# An antibody Fv against a betaproteobacterial CRM domain

This site on a CRM domain-containing protein from Betaproteobacteria poses a problem of mixed chemistry. Glutamates and arginines lie close together on its helices and loops, beside an N-terminus that offers a greasy methionine and open backbone. A binder has to accommodate both signs of charge as well as the nonpolar surface between them.

Target sequence: MTRVLSPALRRDLKARAHGLEPVAWIGDSGLSDALIAEVERALAAHELIKVRAASLGREARETAMAEICERCAAQPVQRIGKVLVIYRKKPEPKKAGPR

Starting Fv: VH: DVQLQESGPSLVKPSQTLSLTCSVTGDSITSSAWSWIRKFPGNRLEYMGYVYASGSIYYNPSLKSRISITRDTSKNQYYLDLNSVTTEDTATYYCANNSYGYWGQGTLVTVSA VL: DIVLTQSPATLSVTPGNSVSLSCRASQSVKDRLHWYQQKSHESPRLLIKFADELQSGIPSRFSGSGSGTDFTLSINSVETEDFGMYFCQQSYSSPYTFGGGTKLEIK

Structure prediction before any mutation:
Amino acid sequence: MTRVLSPALRRDLKARAHGLEPVAWIGDSGLSDALIAEVERALAAHELIKVRAASLGREARETAMAEICERCAAQPVQRIGKVLVIYRKKPEPKKAGPR
Amino acid sequence: DVQLQESGPSLVKPSQTLSLTCSVTGDSITSSAWSWIRKFPGNRLEYMGYVYASGSIYYNPSLKSRISITRDTSKNQYYLDLNSVTTEDTATYYCANNSYGYWGQGTLVTVSA
Amino acid sequence: DIVLTQSPATLSVTPGNSVSLSCRASQSVKDRLHWYQQKSHESPRLLIKFADELQSGIPSRFSGSGSGTDFTLSINSVETEDFGMYFCQQSYSSPYTFGGGTKLEIK
């Protein structure tokens, strides 16, 4: 299941991503359960992350982006060479009622 | 527009293998995850398994010894094989896209002697 | 497996009135809870994704809310075309699962 990413939000996320360092790496094991769990933790902490996919060819990077976003309920922002930029907004806390 | 169409037999005998094809148009099957889902009499829905963009597959543990999901990316099709069927496998079988929530029309498969 | 319990099993409503359908998960699914409508002899149609995101092409009288374990689908001013089955579905943990459904019928 995918979420909608507006063009305006995508442009903002690309700009915010510019200075970020990768926080996860796709290794020889590919999209293992361990990698997915690591990406899940990173998205929960940072919302906008870079995943390095240097071990993959171009077509494999495209399918890896799609699979990571499907499995993590995340949105693809951009691919920059061998780096995947993905986003998942944290749920907004409910506004406390009048008290 | 993404479209999915199930095809295969509507009647299968007990102990045989149920084989279905999902034909996909409007998108590549390597761009997202794709499922087989069945609806039993009485409106119970069950995910049978799904193939991810990479070709990796998740099988529902309840079916693990009997199920196989495969795909042919050149034909843009994916397949279900369910071995050793019984009358309890009588259901409407759907193929579905996990990313956008699109479903095929469904095909009723009856398992009967 | 995560069990989704839908209530009520059947809901009778006069067109024009509003209703709410409940889905409760046996453990947190965060916001990865989706709602489908299925009318007789049709395939399921996605209404709401990620608890509260209205799917494109779905009338605005449908809305969703909730997170964690307790979710609600609301239909404001039910129309005759809305009668049928409603299923919640979680995509948090494999295997993905459906609720048992709520039948919305004319009173």

Every structure and binding effect described here is a computed prediction, not a measurement. H: and L: mark the binder's heavy and light chains, each numbered sequentially, and unprefixed residues belong to the target. Each variant is built on and compared with the template, the best design up to that point.

## Heavy-chain CDR1, CDR2 and their neighbors

Isoleucine in place of H:Ala33 is predicted to diminish binding sharply. Both side chains rest against Glu70, but the variant loses the backbone hydrogen bond between H:Ser54 and Glu67. The branched side chain may nudge the neighboring loop out of position.

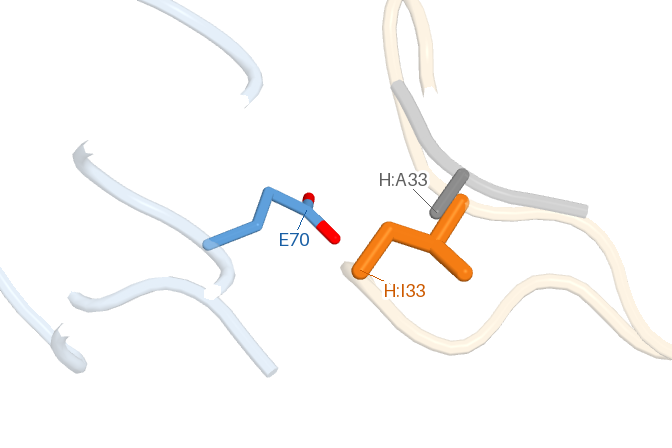
Isoleucine in place of H:Ala33 beside Glu70, with the old side chain gray, the new one orange and target residues blue. The close-ups each come from a single predicted structure, whose polar contacts are dashed; the text goes by what most predictions agree on, which may be fewer bonds.

With isoleucine in place of H:Ser56, the predicted effect is strongly negative. The serine only grazes Glu67, and the variant cannot be placed reliably on the target. A branched hydrocarbon may be a poor neighbor for that carboxylate.

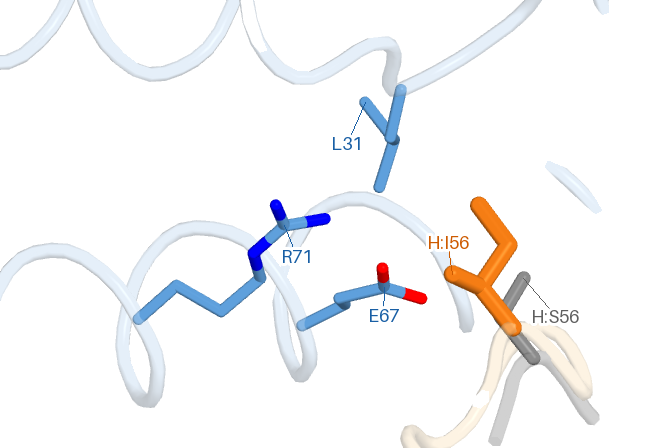
Isoleucine in place of H:Ser56, with Leu31, Glu67 and Arg71.

Aspartate in place of H:Ala53, lysine in place of H:Ser54 and histidine in place of L:Arg32 together make a far poorer predicted binder. No dependable pose emerges. The mutations put an acid near Glu67, remove a serine that hydrogen-bonds to it and give up the L:Arg32 salt bridge to Glu40, so any could contribute.

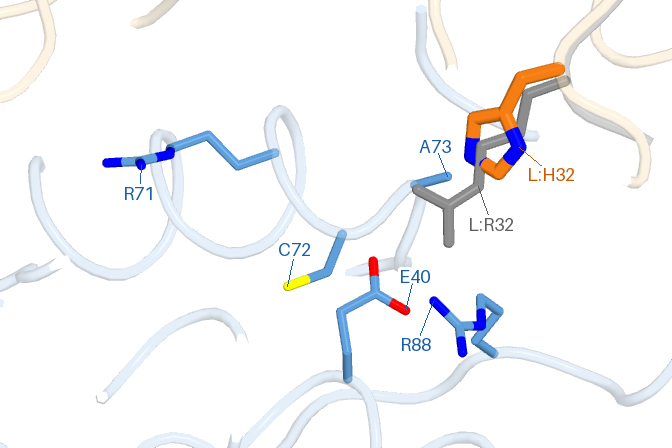
Histidine in place of L:Arg32, overlaid on the template's pose, with Glu40, Arg71, Cys72, Ala73 and Arg88.

## Around the target's N-terminus

Tryptophan in place of H:Gly101 is predicted to destabilize the complex severely. This CDR-H3 glycine lies at the edge of Met1, and the variant's position is uncertain. There may be no room for an indole, or the loop may need glycine's flexibility.

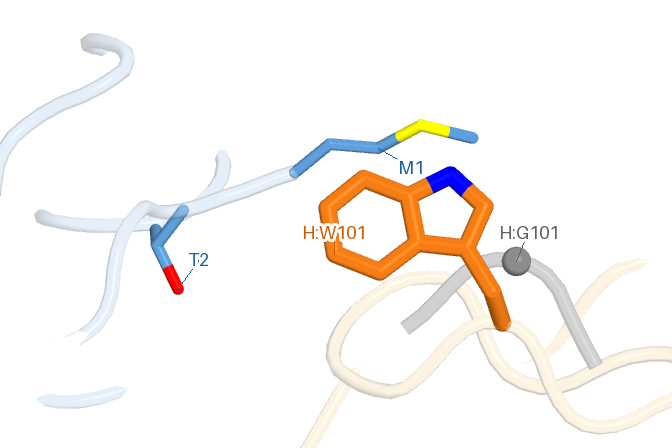
Tryptophan in place of H:Gly101, near Met1 and Thr2.

For arginine in place of L:Glu53, the predicted effect is large and negative. The CDR-L2 glutamate forms a salt bridge with Arg3. Reversing its charge would turn attraction into repulsion, which plausibly explains why no reliable complex is found.

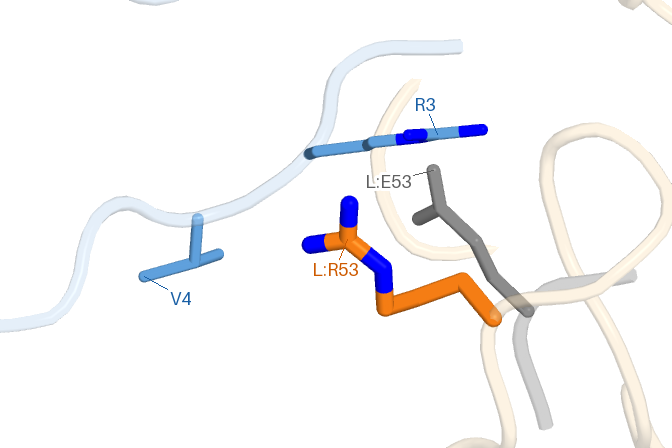
Arginine in place of L:Glu53, with Arg3 and Val4.

Phenylalanine in place of L:His34 is predicted to diminish binding greatly. The histidine lines the pocket for Met1, alongside L:Leu46, L:Lys49 and L:Phe50. The variant has no trustworthy pose, suggesting that the ring's size or polarity matters here.

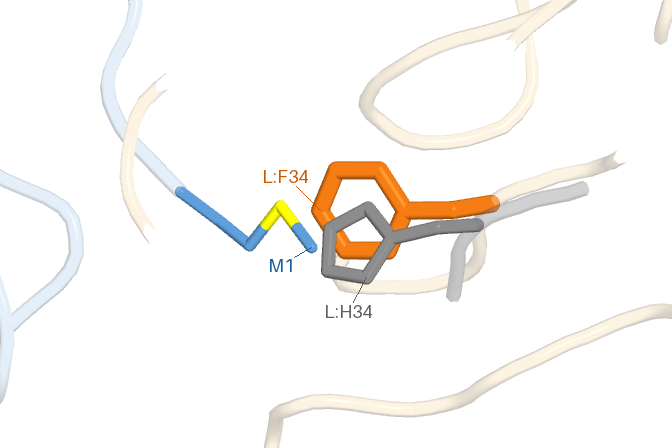
Phenylalanine in place of L:His34, next to Met1.

## The acidic helix and the light-chain pocket

Tryptophan in place of H:Tyr52, asparagine in place of H:Ser56 and isoleucine in place of L:Lys49 are together predicted to boost binding. The indole keeps the tyrosine's contacts with Glu67 and Arg71 and adds Glu70, while the asparagine brushes Leu31 and Glu67. The framework isoleucine gives up a hydrogen bond to the Thr2 backbone but lies against Met1 and Arg3, perhaps benefiting from the removal of a positive charge there. Credit cannot be divided, and all three mutations enter the template.

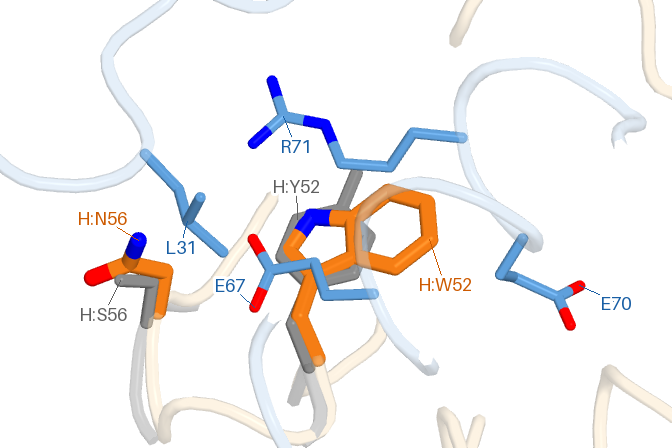
Tryptophan in place of H:Tyr52 and asparagine in place of H:Ser56, with Leu31, Glu67, Glu70 and Arg71.

A variant with leucine in place of each of H:Ser99, L:Arg32 and L:Phe50 is a much poorer predicted binder. Its binding mode is unresolved. Leucine cannot reproduce the serine's hydrogen bond to Glu70 or the arginine's salt bridge, and it offers less surface than the ring covering Met1, Arg3 and Ala73.

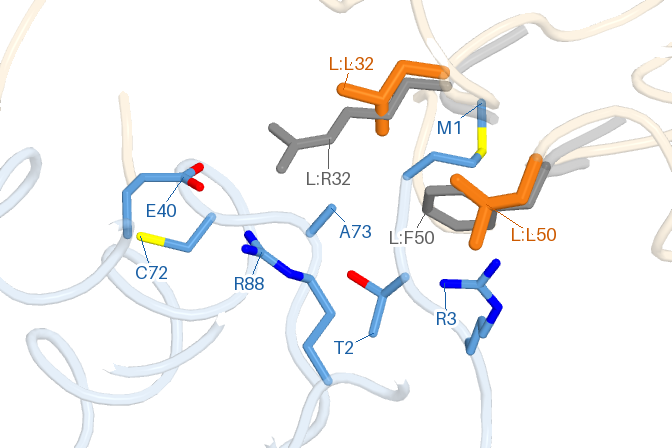
Leucine in place of L:Arg32 and L:Phe50, overlaid on the template's pose, with Met1, Thr2, Arg3, Glu40, Ala73 and Arg88.

Aspartate in place of H:Ser31, glycine in place of H:Ala53 and lysine in place of H:Ser99 have a negative predicted effect. The aspartate, like the serine, hardly reaches Ala66, and the glycine loosens the contact with Thr63. The lysine forms no salt bridge with Glu70 and loses the serine's hydrogen bonds to it and to the Thr2 backbone. New bonds from H:Ala33 and H:Asn56 apparently do not compensate.

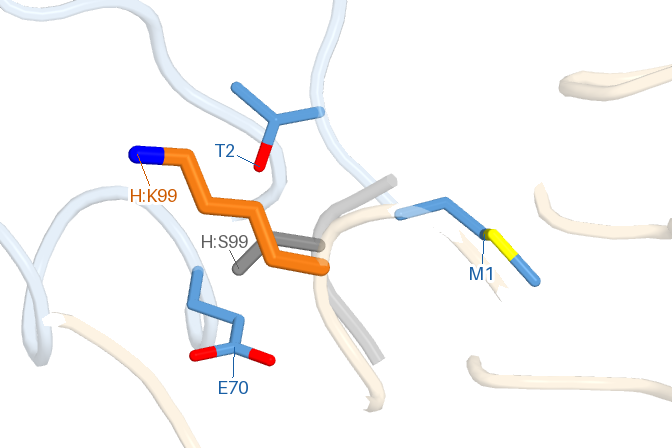
Lysine in place of H:Ser99, with Met1, Thr2 and Glu70.

Serine in place of H:Ala53 is predicted to destabilize the complex. It keeps the contact with Thr63 and adds a hydrogen bond to that residue's backbone, while H:Ser54 loses its backbone bond to Glu67. The new bond may not repay the cost of burying a hydroxyl.

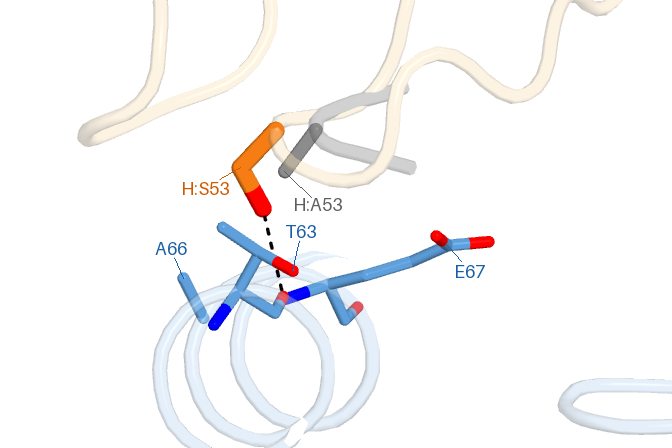
Serine in place of H:Ala53, with Thr63, Ala66 and Glu67.

Arginine in place of H:Ser31, tyrosine in place of H:Trp52 and glutamate in place of L:Asp31 leave predicted binding about the same. The arginine only skims Ala66, the tyrosine touches the same residues as the tryptophan, and H:Asn56 gains a hydrogen bond to Glu67. The longer acid loses the aspartate's salt bridge to Arg3. The template stays unchanged.

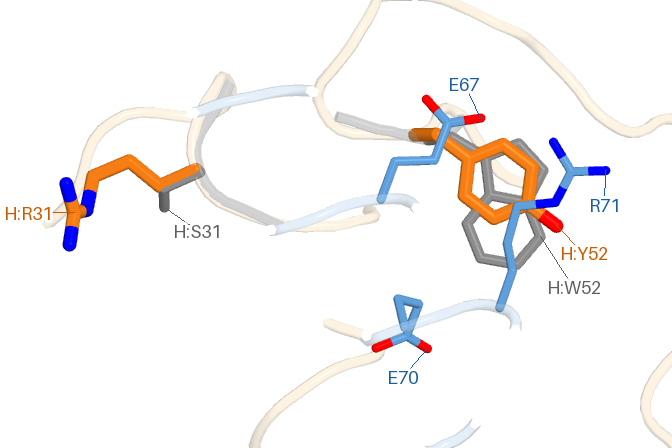
Tyrosine in place of H:Trp52 and arginine in place of H:Ser31, with Glu67, Glu70 and Arg71.

Tyrosine in place of H:Trp52, on its own, is predicted to stabilize the complex and becomes part of the template. The ring still covers Glu67, Glu70 and Arg71. H:Asn56 now presses against Glu67 and hydrogen-bonds to it, perhaps given room by the smaller ring, although H:Ser54 loses its backbone bond. This reversal implies that the earlier gain comes from H:Asn56, L:Ile49 or both, and that the previous variant's other two mutations jointly offset the tyrosine's benefit.

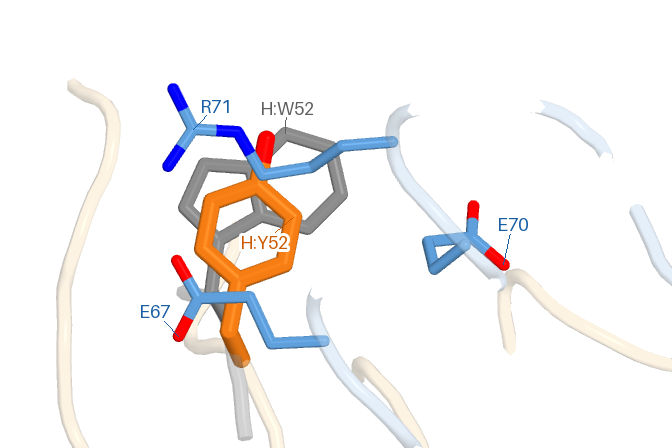
Tyrosine in place of H:Trp52, against Glu67, Glu70 and Arg71.

## CDR-L1 and the surrounding loops

Asparagine in place of L:Arg32 is predicted to diminish binding steeply. The arginine pairs with Glu40 and rests on Ala73, whereas the short, neutral amide just grazes Ala73. L:Tyr96 gains a hydrogen bond to Glu70, but the salt bridge seems to matter more, even with the like-charged Arg88 nearby.

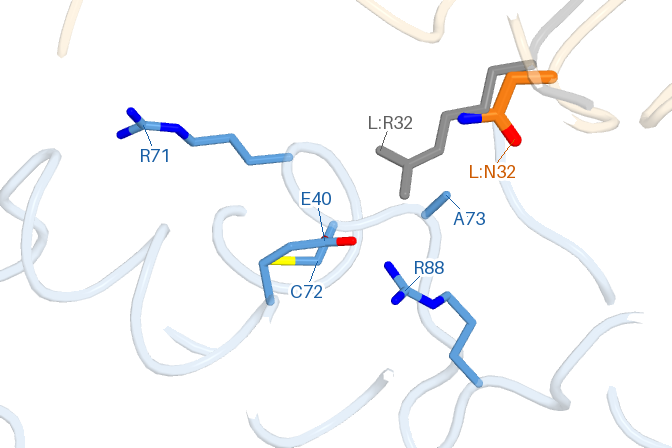
Asparagine in place of L:Arg32, with Glu40, Arg71, Cys72, Ala73 and Arg88.

Phenylalanine in place of H:Gly101, with serine in place of both L:Asp31 and L:Arg32, gives a far poorer predicted binder. The complex cannot be modelled with confidence. The salt bridges these residues make to Arg3 and Glu40 become impossible, and a large ring again replaces the glycine near Met1.

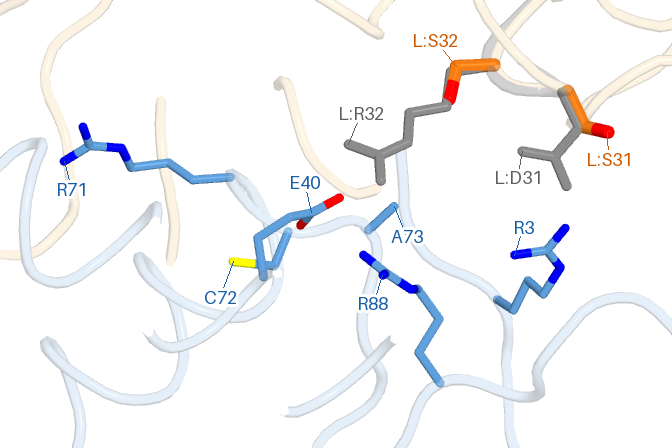
Serine in place of L:Asp31 and L:Arg32, overlaid on the template's pose, with Arg3, Glu40, Ala73 and Arg88.

## CDR-H2 and the rim of the site

With tyrosine in place of H:Ser54, the predicted effect is positive, and the mutation joins the template. The serine offers only a hydrogen bond to Glu67. The ring spreads over Leu31, Leu56, Ala60, Thr63, Ala64 and Glu67, and a backbone hydrogen bond to Glu67 returns. H:Asn56 also bonds to the Leu31 backbone, and H:Tyr100 meets Thr2. Covering this largely nonpolar patch is the likely source of the gain.

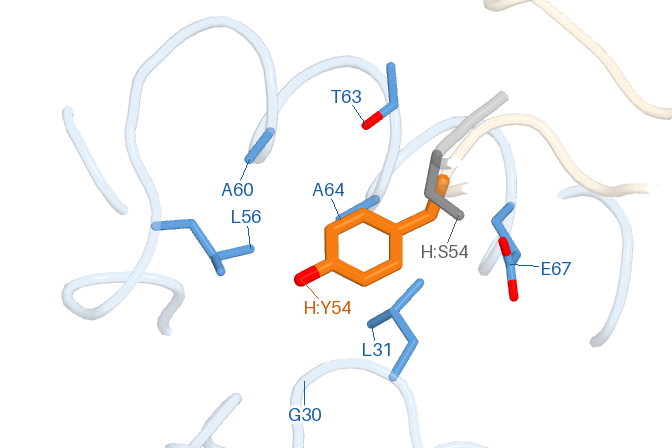
Tyrosine in place of H:Ser54, among Gly30, Leu31, Leu56, Ala60, Thr63, Ala64 and Glu67.

Valine in place of H:Tyr52, glycine in place of H:Ser99 and tyrosine in place of L:Glu53 are predicted to destabilize the complex greatly. No reliable pose results. The variant lacks the ring over the helix, the hydroxyl for Glu70 and one acid for Arg3, and these losses cannot be weighed separately.

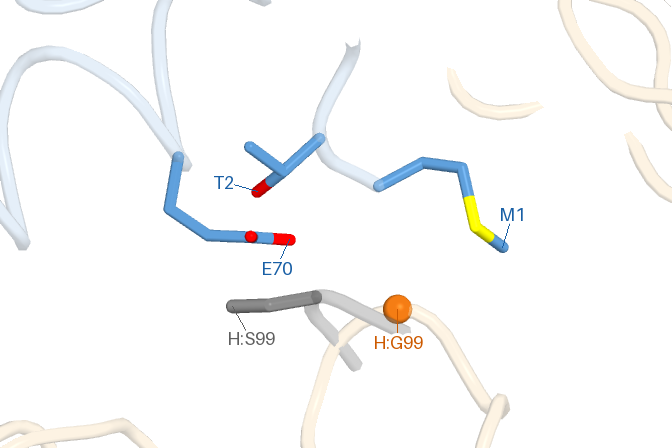
Glycine in place of H:Ser99, overlaid on the template's pose, with Met1, Thr2 and Glu70.

Proline in place of H:Ser31 has a strongly negative predicted effect. The serine scarcely meets Ala66, while the proline lies against Glu62. H:Tyr52 leaves Glu70 and Arg71 for Thr63, and H:Ala33 also loses Glu70. Despite some new contacts, the rigid residue appears to shift the heavy chain along the helix to a poorer fit.

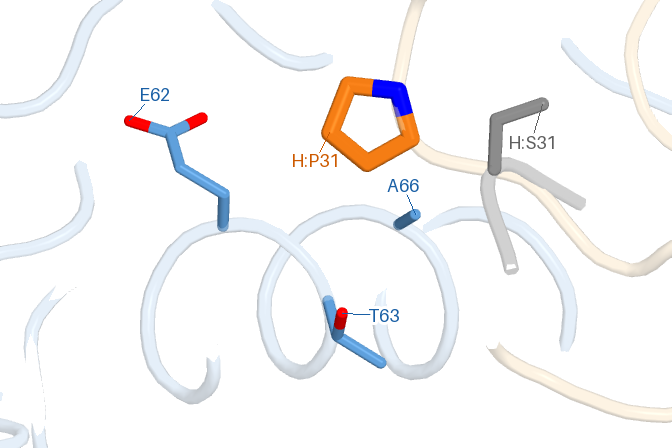
Proline in place of H:Ser31, with Glu62, Thr63 and Ala66.

Lysine in place of L:Arg32, phenylalanine in place of L:Ile49 and alanine in place of L:Glu53 make a much poorer predicted binder. Its placement is uncertain. Lysine keeps the charge but may miss Glu40, the ring could crowd Met1, and alanine cannot pair with Arg3; none is tested alone.

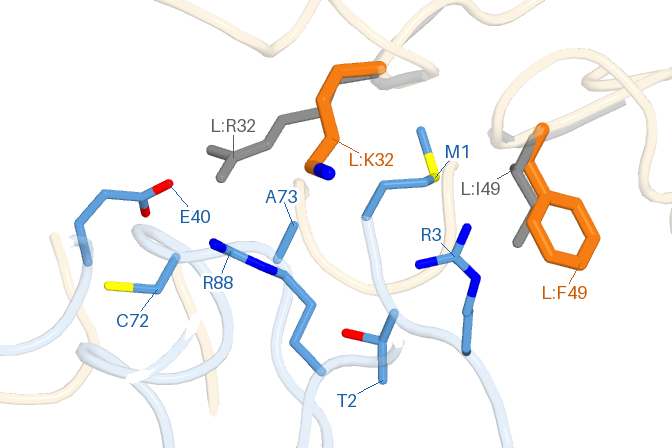
Lysine in place of L:Arg32 and phenylalanine in place of L:Ile49, overlaid on the template's pose, with Met1, Arg3, Glu40 and Arg88.

## What the target asks of a binder

The best design carries tyrosine in place of H:Ser54, asparagine in place of H:Ser56 and isoleucine in place of L:Lys49. It is a far better predicted binder than the starting Fv, with a confidently modelled interface.

Final Fv: VH: DVQLQESGPSLVKPSQTLSLTCSVTGDSITSSAWSWIRKFPGNRLEYMGYVYAYGNIYYNPSLKSRISITRDTSKNQYYLDLNSVTTEDTATYYCANNSYGYWGQGTLVTVSA VL: DIVLTQSPATLSVTPGNSVSLSCRASQSVKDRLHWYQQKSHESPRLLIIFADELQSGIPSRFSGSGSGTDFTLSINSVETEDFGMYFCQQSYSSPYTFGGGTKLEIK

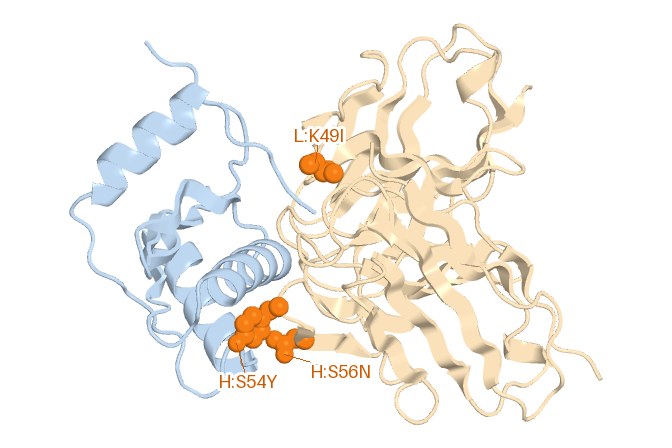
The final complex, with the target pale blue, the binder pale orange and side chains that differ from the start as orange spheres.

Along the helix, the predictions favor H:Tyr52 over Glu67, Glu70 and Arg71, and H:Tyr54 on the patch around Leu31 and Leu56. They favor small alanines at H:33 and H:53, and keep polar partners for the glutamates, H:Asn56 for Glu67 and H:Ser99 for Glu70.

At the N-terminus, the favored design holds the target's backbone with H:Asn98 and H:Ser99 and surrounds Met1 with L:His34, L:Leu46, L:Ile49 and L:Phe50. It matches charges with L:Asp31 and L:Glu53 for Arg3, and with L:Arg32 for Glu40.

The predictions disfavor removing or reversing those charges, putting large rings at H:101 or phenylalanine at L:34, isoleucine at H:33 or H:56, and proline at H:31.